The target is a 4'-phosphopantetheinyl transferase superfamily protein from Flavobacterium sp.

Target sequence: MIGNDVVDLALAARESTISRKGFLDKLFILEEQLFIKTSEDKTLTIWTMWSQKEAVYKILRQKGATRGFYPKKIECISIEKVRYQNEVYYTKTIKEGTCLHTLAVTKKADFKNCISLPCSAPLIYNREIPFFNDNGKLAPATKSHHGELEFIFFLKNLSNFQPAF

Starting minibinder: NLTPAEQMKEDVKDFFRNNGMDEAADKFKAYAEEHDDEEDLLVAFLDLAEEAEADFSDVMDALKYVLQ

Folding the sequences together gives this model.
């Protein structure tokens, strides 16, 4: 399973807005807020953890989770790990200039099998879940955009993955 | 009689329930541009999203737009 999220930091909220306690209390549990408070770059940490939650949510949807808004149930335990209902998901975040991109996978070893697609790549949607036809083999996909930034990835099938259609 | 703030909140909630995320974000942003209390309004936006059981990914994308 795969998810992603992109943030255009040039368009993103100013630090004073997103670092205020009322706003943080809606998105982050106290442990996450402590991590933010002690970080070297609070704004970047907030957006990184925001992206971790959104990227992992896309995996949860692929696994059959009901749509909804529950950011505090998707817990960032580090900048590379997210917990939901006793399961751990793995994330990698890369910042290049003003582009912040987070990739999430179910298994740490899956990172090497995340393949980038061009923005024109045709995706197949089944019940709002994107898939990519990789030479006749249907693979889970993920797409995120913000401003002019857009990223599409698929998880290359290494074994007997068979999406439910 | 609803105040303008109450009417905005009801409109946003209705948009969330009907998958009108862009309309919800536009309605909220227009109201927030006319008022100083942005943090309380953002908290209300998130509360409305939770009440409406809006899609997490859609809410977060809309919030990115609202915060610009």
């Amino acid at each position: 399973m795969i998810g992603n999220d992109v943030v255009d930091l040039a368009l993103a909220a100013r630090e004073s807005t997103i670092s205020r306690k009322g706003f943080l209390d809606k998105l982050f549990i106290l442990e996450e807020q402590l991590f933010i408070k002690t970080s070297e770059d609070k704004t970047l940490t907030i957006w990184t953890m925001w992206s971790q939650k959104e990227a992992v949510y896309k995996i949860l949807r692929q696994k059959g989770a009901t749509r909804g808004f529950y950011p505090k149930k998707i817990e960032c335990i580090s900048i590379e790990k997210v917990r939901y209902q006793n399961e751990v998901y793995y994330t990698k975040t890369i910042k290049e200039g003003t582009c912040l991109h987070t990739l999430a996978v179910t298994k740490k070893a899956d990172f090497k099998n995340c393949i980038s697609l061009p923005c024109s790549a045709p995706l197949i949607y089944n019940r709002e879940i994107p898939f990519f036809n990789d030479n006749g083999k249907l693979a889970p996909a993920t797409k995120s955009h913000h401003g002019e930034l857009e990223f599409i990835f698929f998880l290359k099938n290494l074994s007997n993955f068979q999406p439910a259609f | 009689n609803l105040t303008p703030a109450e009417q905005m909140k009801e409109d946003v909630k209705d948009f969330f329930r009907n998958n009108g995320m862009d309309e919800a974000a536009d309605k909220f942003k227009a109201y927030a541009e006319e008022h100083d209390d942005e943090e309380d309004l953002l908290v209300a936006f998130l509360d409305l999203a939770e009440e409406a059981e809006a899609d997490f990914s859609d809410v977060m994308d809309a919030l990115k737009y609202v915060l610009q």

All structures and changes in binding described here are computed predictions, not measurements.

## Step 1: E50K

Binder E50, in helix 3, only grazes target F69. What does reversing its charge with E50K do?

Prediction: Predicted affinity is essentially unchanged, and the starting design remains the current lead. The lysine also just brushes F69, so charge here seems to matter little.

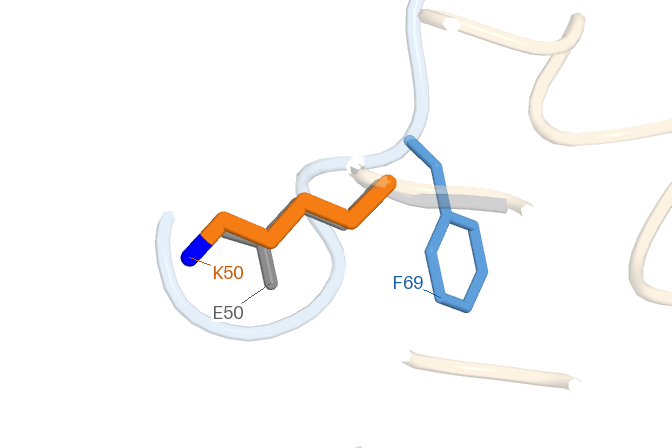
E50K beside target F69, with the old side chain gray, the new one orange and target residues blue. Here and below, any dashes link polar atoms that lie close in one sampled model; the text follows the consensus of the predictions, so the two can differ.

## Step 2: Q68R

The binder's last residue, Q68, rests on target L11. How does Q68R fare?

Prediction: It is predicted to bind worse and is dropped. Arginine still lies against L11, but binder E39 loses its salt bridge to target R20 and binder A49 leaves target F69. The local contacts offer no clear explanation.

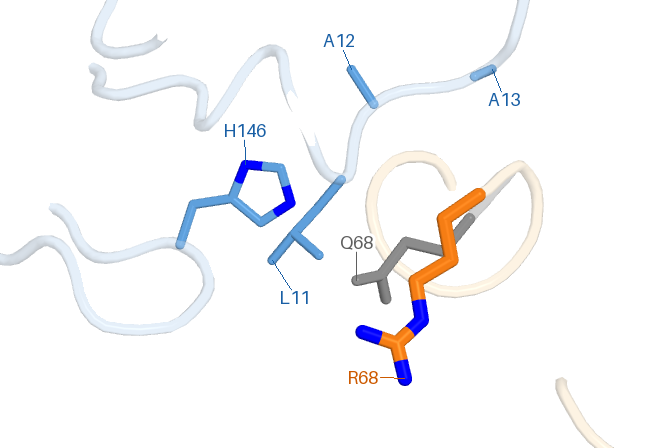
Q68R with target L11, A12, A13 and H146.

## Step 3: A49K

Binder A49, in helix 3, sits against the ring of target F69. What follows from A49K?

Prediction: Predicted affinity falls, so alanine stays. The lysine finds no stable partner, and binder V43 loses touch with target G22. A long, charged side chain probably fits poorly where a methyl group meets an aromatic ring.

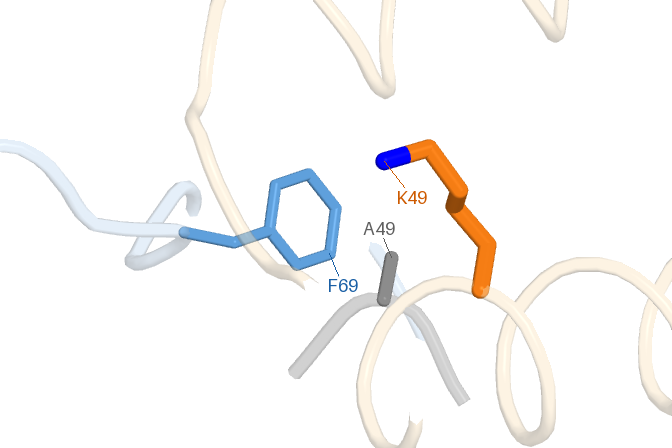
A49K next to target F69.

## Step 4: E39G/E50N/F56Y/L67E

Binder E39 pairs with target R20 and hydrogen-bonds to the G22 backbone, while binder E50 skims target F69. In helix 4, F56 nestles among target K53, E54, Y57, F69, Y70, P71 and I74, and L67 touches target A13 and W50. What is the effect of E39G/E50N/F56Y/L67E?

Prediction: The variant is predicted to bind worse and is set aside. Y56 keeps the phenylalanine's contacts, and N50 hydrogen-bonds to the target's F69 backbone. However, G39 forfeits the salt bridge, and E67 trades target W50 for a hydrogen bond to T17. Those losses may outweigh the gains, though no substitution is tested alone.

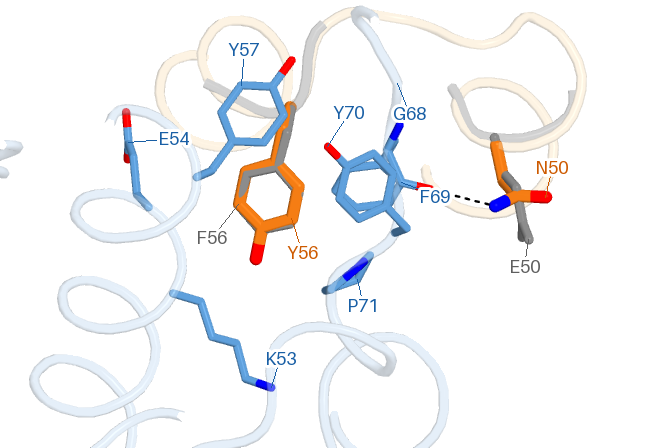
F56Y and E50N with target K53, E54, Y57, F69, Y70 and P71.

## Step 5: E38R/A49E/F56H/D61E

Binder E38 lightly touches target T17, binder A49 and F56 both contact target F69, and binder D61 lies near the like charges of target D5 and E54. How does E38R/A49E/F56H/D61E compare with the current lead?

Prediction: Predicted affinity falls steeply, and the variant is discarded. No reliable binding mode emerges, so there are no new contacts to read. Placing two more polar side chains around F69 is one plausible cause.

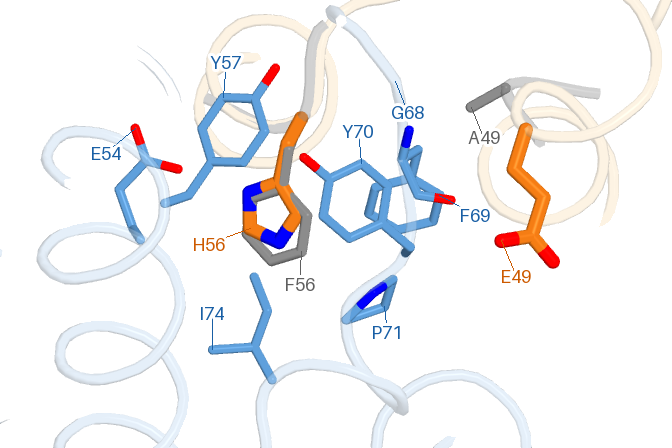
F56H and A49E near target Y57, F69, Y70 and P71.

## Step 6: D47E/A49P/D55E/L67E

Binder D47 forms a salt bridge with target K26, and D55, in the loop before helix 4, hydrogen-bonds to target Y57. Binder A49 and L67 lean on target F69 and W50, respectively. What does D47E/A49P/D55E/L67E do?

Prediction: This design is predicted to bind far worse, with no dependable placement, and the current lead stands. Proline may distort helix 3, and glutamate may be a poor neighbor for target W50, but their effects cannot be separated.

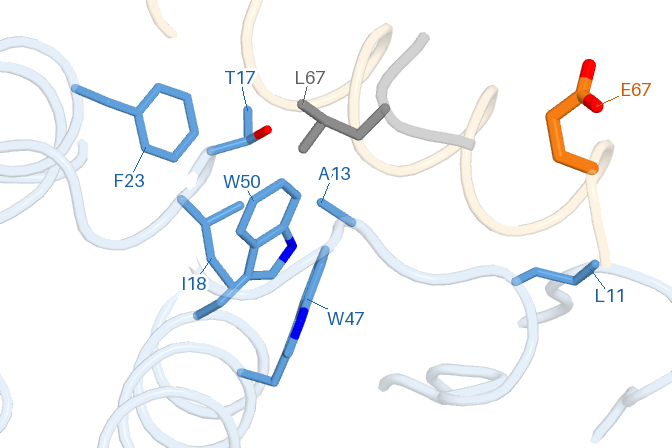
L67E, laid onto the earlier design's pose, with target A13, T17, I18, F23 and W50.

## Step 7: E39W

Binder E39, in helix 3, makes polar links to target R20 and the G22 backbone. What happens with E39W?

Prediction: Predicted affinity holds about level, and the substitution is not adopted. Tryptophan spreads over target T17, R20, G22 and F23, while binder V43 and A49 lose their packing. The broad ring apparently makes up for what is lost, without improving on it.

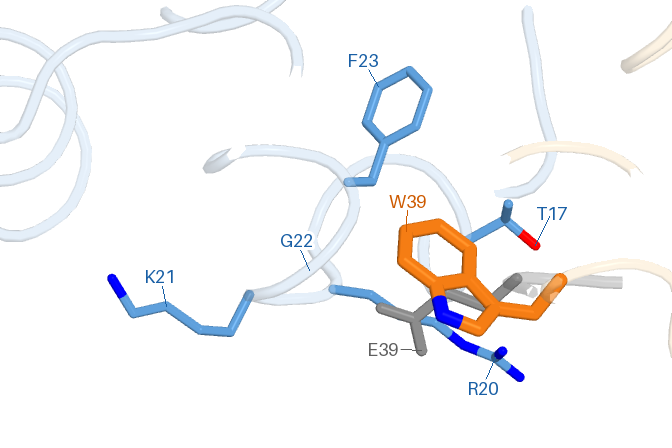
E39W among target T17, R20, G22 and F23.

## Step 8: E39Y/A49L/D55Y/F56Q

Binder E39 pairs with target R20, binder A49 meets target F69, and binder D55 and F56 both touch target Y57. Where does E39Y/A49L/D55Y/F56Q leave binding?

Prediction: Predicted affinity drops sharply, and none of these is kept. The binder's position becomes uncertain. A polar glutamine among the target's rings, or crowding at binder position 49, could be responsible.

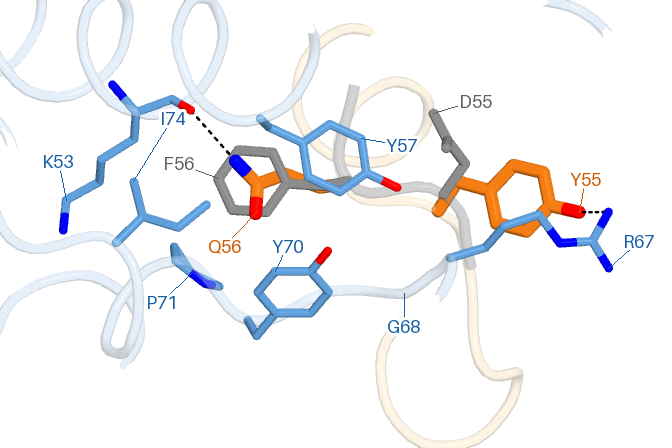
F56Q and D55Y with target K53, Y57, R67, Y70 and P71.

## Step 9: E50W/V59I

Binder E50 lies at the edge of target F69, and V59, in helix 4, presses against that same ring. What comes of enlarging both with E50W/V59I?

Prediction: The pair is predicted to bind much worse and is rejected. No trustworthy complex is modelled. The added bulk may crowd F69, but neither substitution can be singled out.

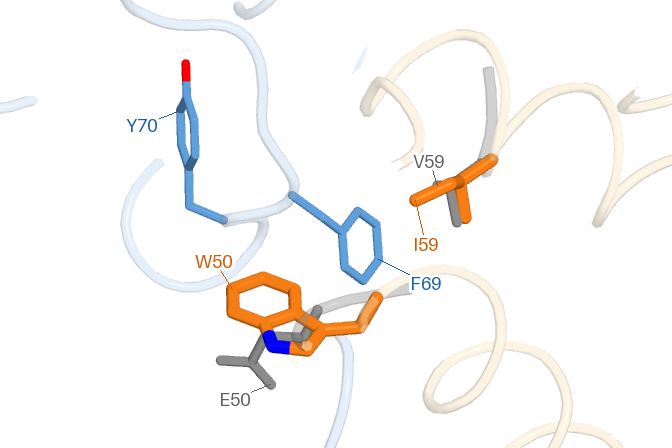
E50W and V59I beside target F69 and Y70.

## Step 10: L42H/E53A/V59I/K64Q

Binder L42 and V59 contact target F23 and F69, respectively, and binder loop residue E53 brushes target R67 and G68. Binder K64, in helix 4, forms salt bridges with target D5 and E54, hydrogen-bonds to the V6 backbone and lies along W47, W50 and H146. How does L42H/E53A/V59I/K64Q perform?

Prediction: Predicted affinity falls, leaving the current lead in place. H42, A53 and I59 keep their predecessors' partners, but Q64 retains only target W47 and H146. Losing the positive charge beside the target's acids is a likely contributor.

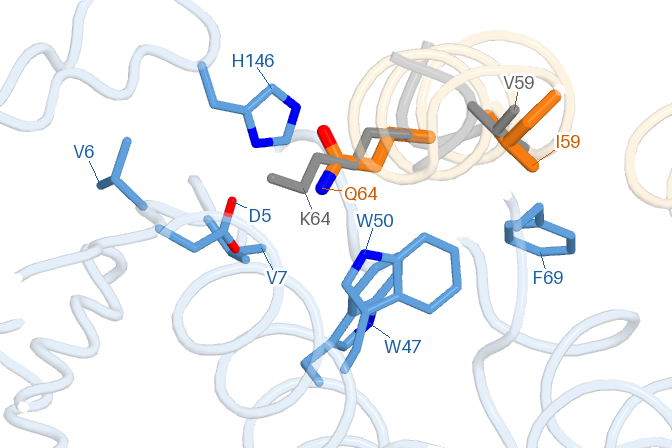
K64Q and V59I with target D5, V6, W47, W50, F69 and H146.

## Step 11: E53G

Binder E53 makes only glancing contact with target R67 and G68. What does removing its side chain with E53G do?

Prediction: Predicted affinity rises, and E53G joins the current lead. Glycine makes no new contact itself, and binder A49 slips off target F69. Farther away, binder L67 gains packing and a backbone hydrogen bond with target R14, and binder Q68 bonds to target H146. Removing the glutamate may let helix 4 settle differently, although the local contacts do not show how.

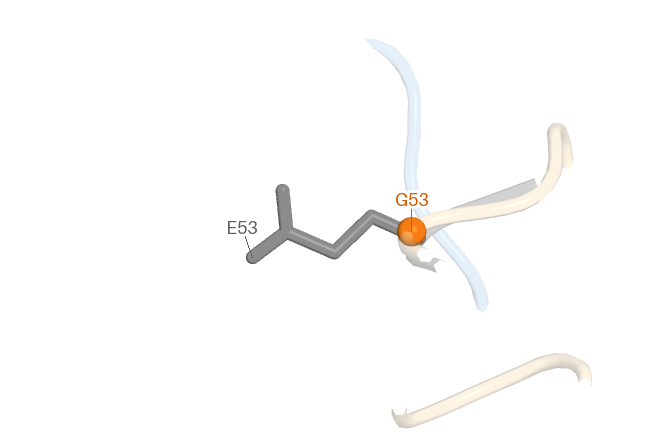
E53G, with no target residue close enough to be drawn.

## Step 12: K64Y

Binder K64 reaches past target W47 and W50 to D5, E54 and the V6 backbone. How does K64Y alone affect binding?

Prediction: The variant is predicted to bind worse, so lysine is retained. Tyrosine lies against target V7, W47, W50 and H146, but the salt bridges and the hydrogen bond disappear. As step 10 suggested, this site seems to need a positive charge as well as packing.

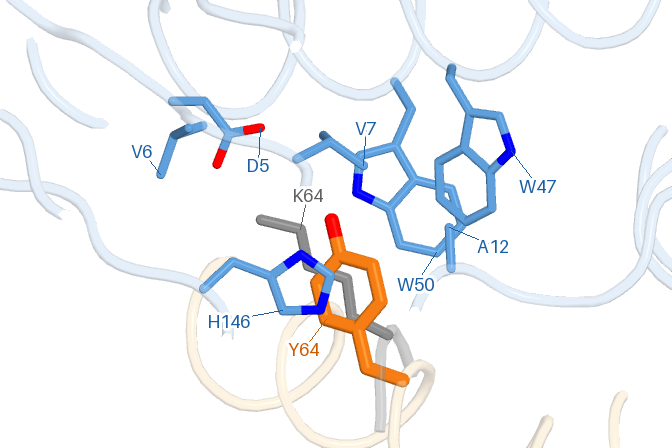
K64Y with target D5, V6, V7, W47, W50 and H146.

## Step 13: A5V/F56L

Binder A5, in helix 1, has no lasting target contact, whereas F56 occupies the pocket lined by target Y57, F69, Y70 and P71. What is the result of A5V/F56L?

Prediction: The design is predicted to bind better, and both substitutions enter the current lead. V5 stays clear of the target. L56 keeps those partners and the backbone hydrogen bond to target G68, but withdraws from K53, E54 and I74. Binder S57 gains a hydrogen bond and packing with target E54. A smaller hydrophobic residue may seat the helix more comfortably, though a contribution from A5V cannot be excluded.

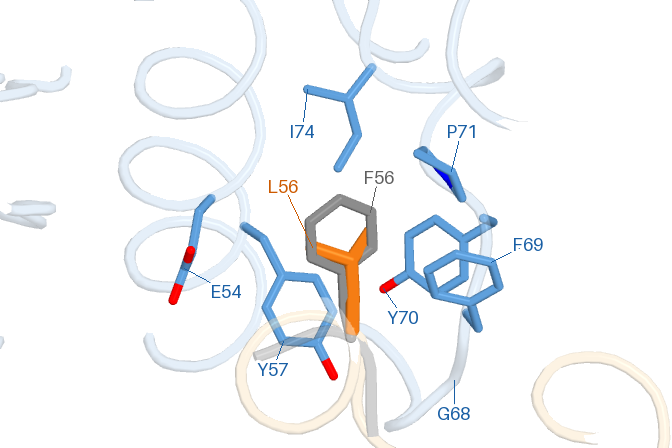
F56L among target E54, Y57, G68, F69, Y70 and P71.

## Step 14: L46V/S57L/Y65N/Q68H

Binder L46, in helix 3, spans target F23, K26, L27 and F69, and binder S57 hydrogen-bonds to target E54. Binder Y65 has no regular partner, while Q68 engages target L11, R14 and H146. What does L46V/S57L/Y65N/Q68H bring?

Prediction: Predicted affinity falls, and the set is not carried forward. The shorter V46 misses target F23 and L27, L57 cannot make the serine's hydrogen bond, and H68 makes only faint contact. N65 bonds to target H146, which apparently does not offset these losses.

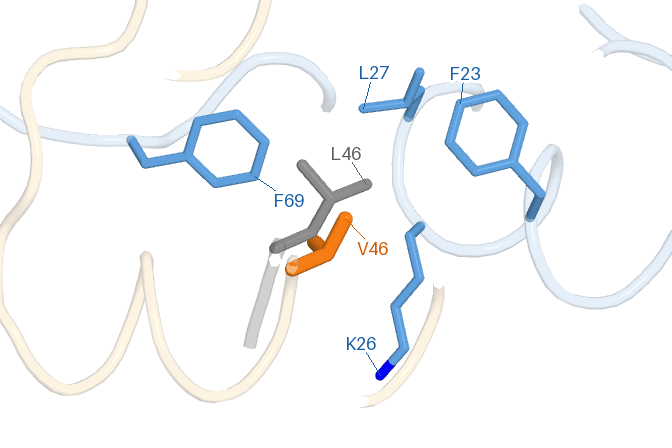
L46V with target F23, K26, L27 and F69.

## Step 15: L56K

Binder L56 sits among target Y57, F69, Y70 and P71, close to the acidic E54. What happens with L56K?

Prediction: Predicted affinity plunges, and leucine stays. K56 forms a salt bridge with target E54, but binder K64 loses its own bridge to that residue. The likely cost is burying a charge in a largely hydrophobic pocket while merely transferring an ion pair.

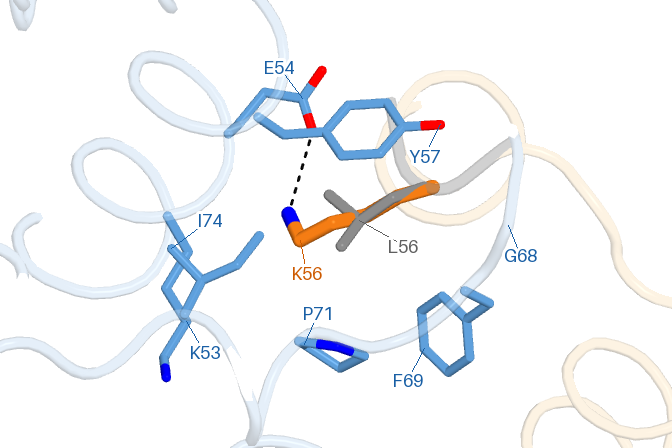
L56K with target K53, E54, Y57, F69, P71 and I74.

## Step 16: V43W/A54L/D61H/K64T

Binder V43 touches target G22 and K26, and binder A54 shares a backbone hydrogen bond with target F69. Binder D61 and K64 both lie near target D5 and E54, one with a like charge and one with the opposite. How does V43W/A54L/D61H/K64T compare?

Prediction: It is predicted to bind far worse and is abandoned. W43 adds contact with target D25, but L54 loses the backbone bond, H61 finds no partner and T64 reaches only target H146. Binder L46 also leaves target F23. Losing several anchors together probably outweighs any relief from charge repulsion.

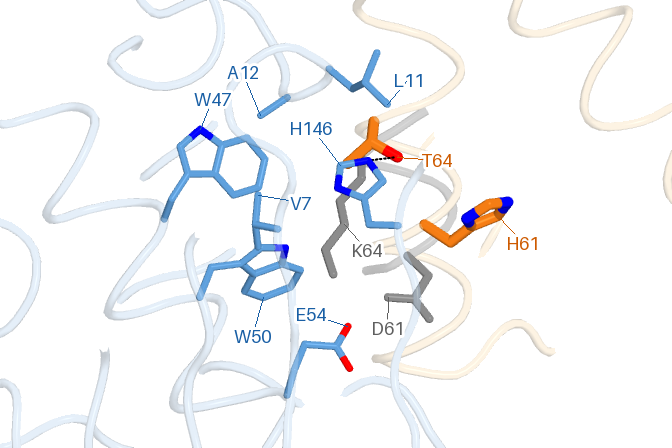
K64T and D61H near target V7, W47, W50, E54 and H146.

## Step 17: G53V/D55E

In the binder's loop, G53 skims target R67 and G68, while D55 hydrogen-bonds to target Y57 and rests against R67. What does G53V/D55E change?

Prediction: Predicted affinity barely moves, so the current lead is kept. The V53 backbone bonds to target R67, and E55 adds a salt bridge to target R61. Meanwhile, binder E39 loses its bridge to target R20 and binder S57 its hydrogen bond to target E54. The gains and losses appear to cancel, and glycine itself may not be essential.

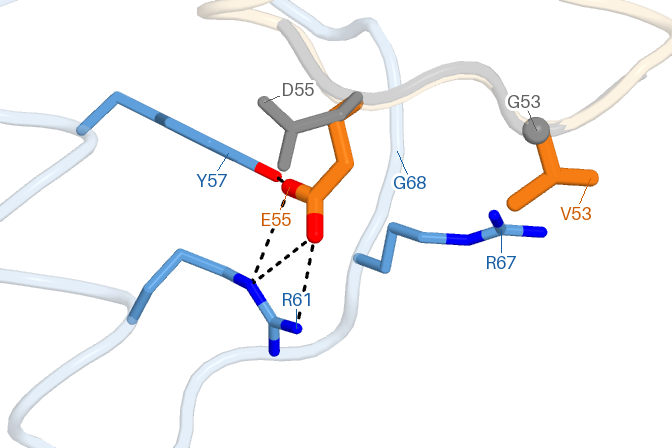
D55E and G53V with target Y57, R61, R67 and G68.

## Step 18: E10R/E50Y/Y65E/V66I

Binder E10 and Y65 have no consistent target contact, binder E50 grazes target F69, and binder V66 grazes target R14. What is the effect of E10R/E50Y/Y65E/V66I?

Prediction: Predicted affinity rises, and all four substitutions pass into the current lead. Y50 lies against target K26, F69 and P71 and hydrogen-bonds to the K26 backbone, while binder A49 regains target F69. The I66 backbone bonds to target R14, E65 brushes target H146 and G147, and R10 makes no steady contact. Tyrosine's ring and hydroxyl offer a plausible explanation, but its share is not isolated.

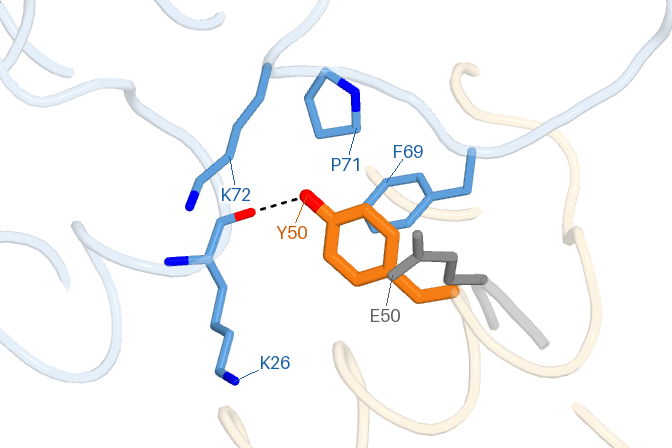
E50Y with target K26, F69, P71 and K72.

## The best design

The best design overall carries A5V/E10R/E50Y/E53G/F56L/Y65E/V66I. It is predicted to bind far better than the starting design, with a confidently modelled interface.

Final sequence: NLTPVEQMKRDVKDFFRNNGMDEAADKFKAYAEEHDDEEDLLVAFLDLAYEAGADLSDVMDALKEILQ

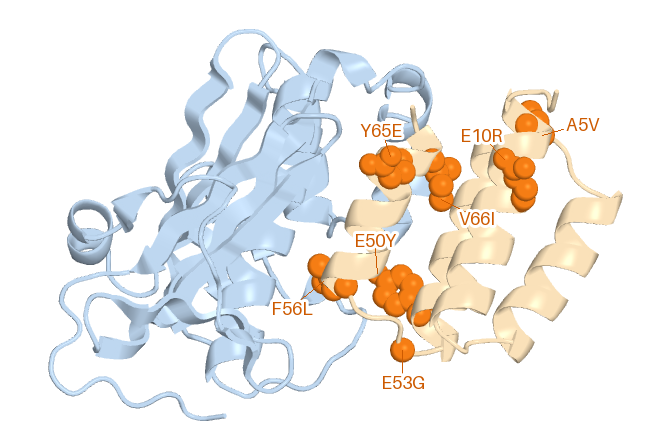
The final complex, with the target pale blue, the binder pale orange and side chains that differ from the start as orange spheres.

## What this target wants

The predictions favor a hydrophobic face on binder helices 3 and 4. Binder L42, L46, V59, M60, L63 and L67 cover target F23, L27, W50 and F69. Binder position 56 suits a nonpolar residue, with leucine in the best design. Around target F69, the favored arrangement has a small alanine at binder position 49 and tyrosine at 50, although the tyrosine arrived with other substitutions.

Polar contacts frame this face. Binder position 64 favors lysine, which reaches target D5 and E54. Binder E38, E39 and D47 pair with target R14, R20 and K26, respectively, and binder D55 and D58 with target R67, though tryptophan also serves at 39. The loop backbone at binder positions 54 and 56 bonds to target F69 and G68, and position 53 does better with glycine than glutamate.

The predictions argue against lysine at binder positions 49 and 56, arginine at 68 and losing the charge at 64. More tentatively, they disfavor other polar residues at 56, a shorter side chain at 46, glutamate at 67, and tryptophan at 50 combined with isoleucine at 59.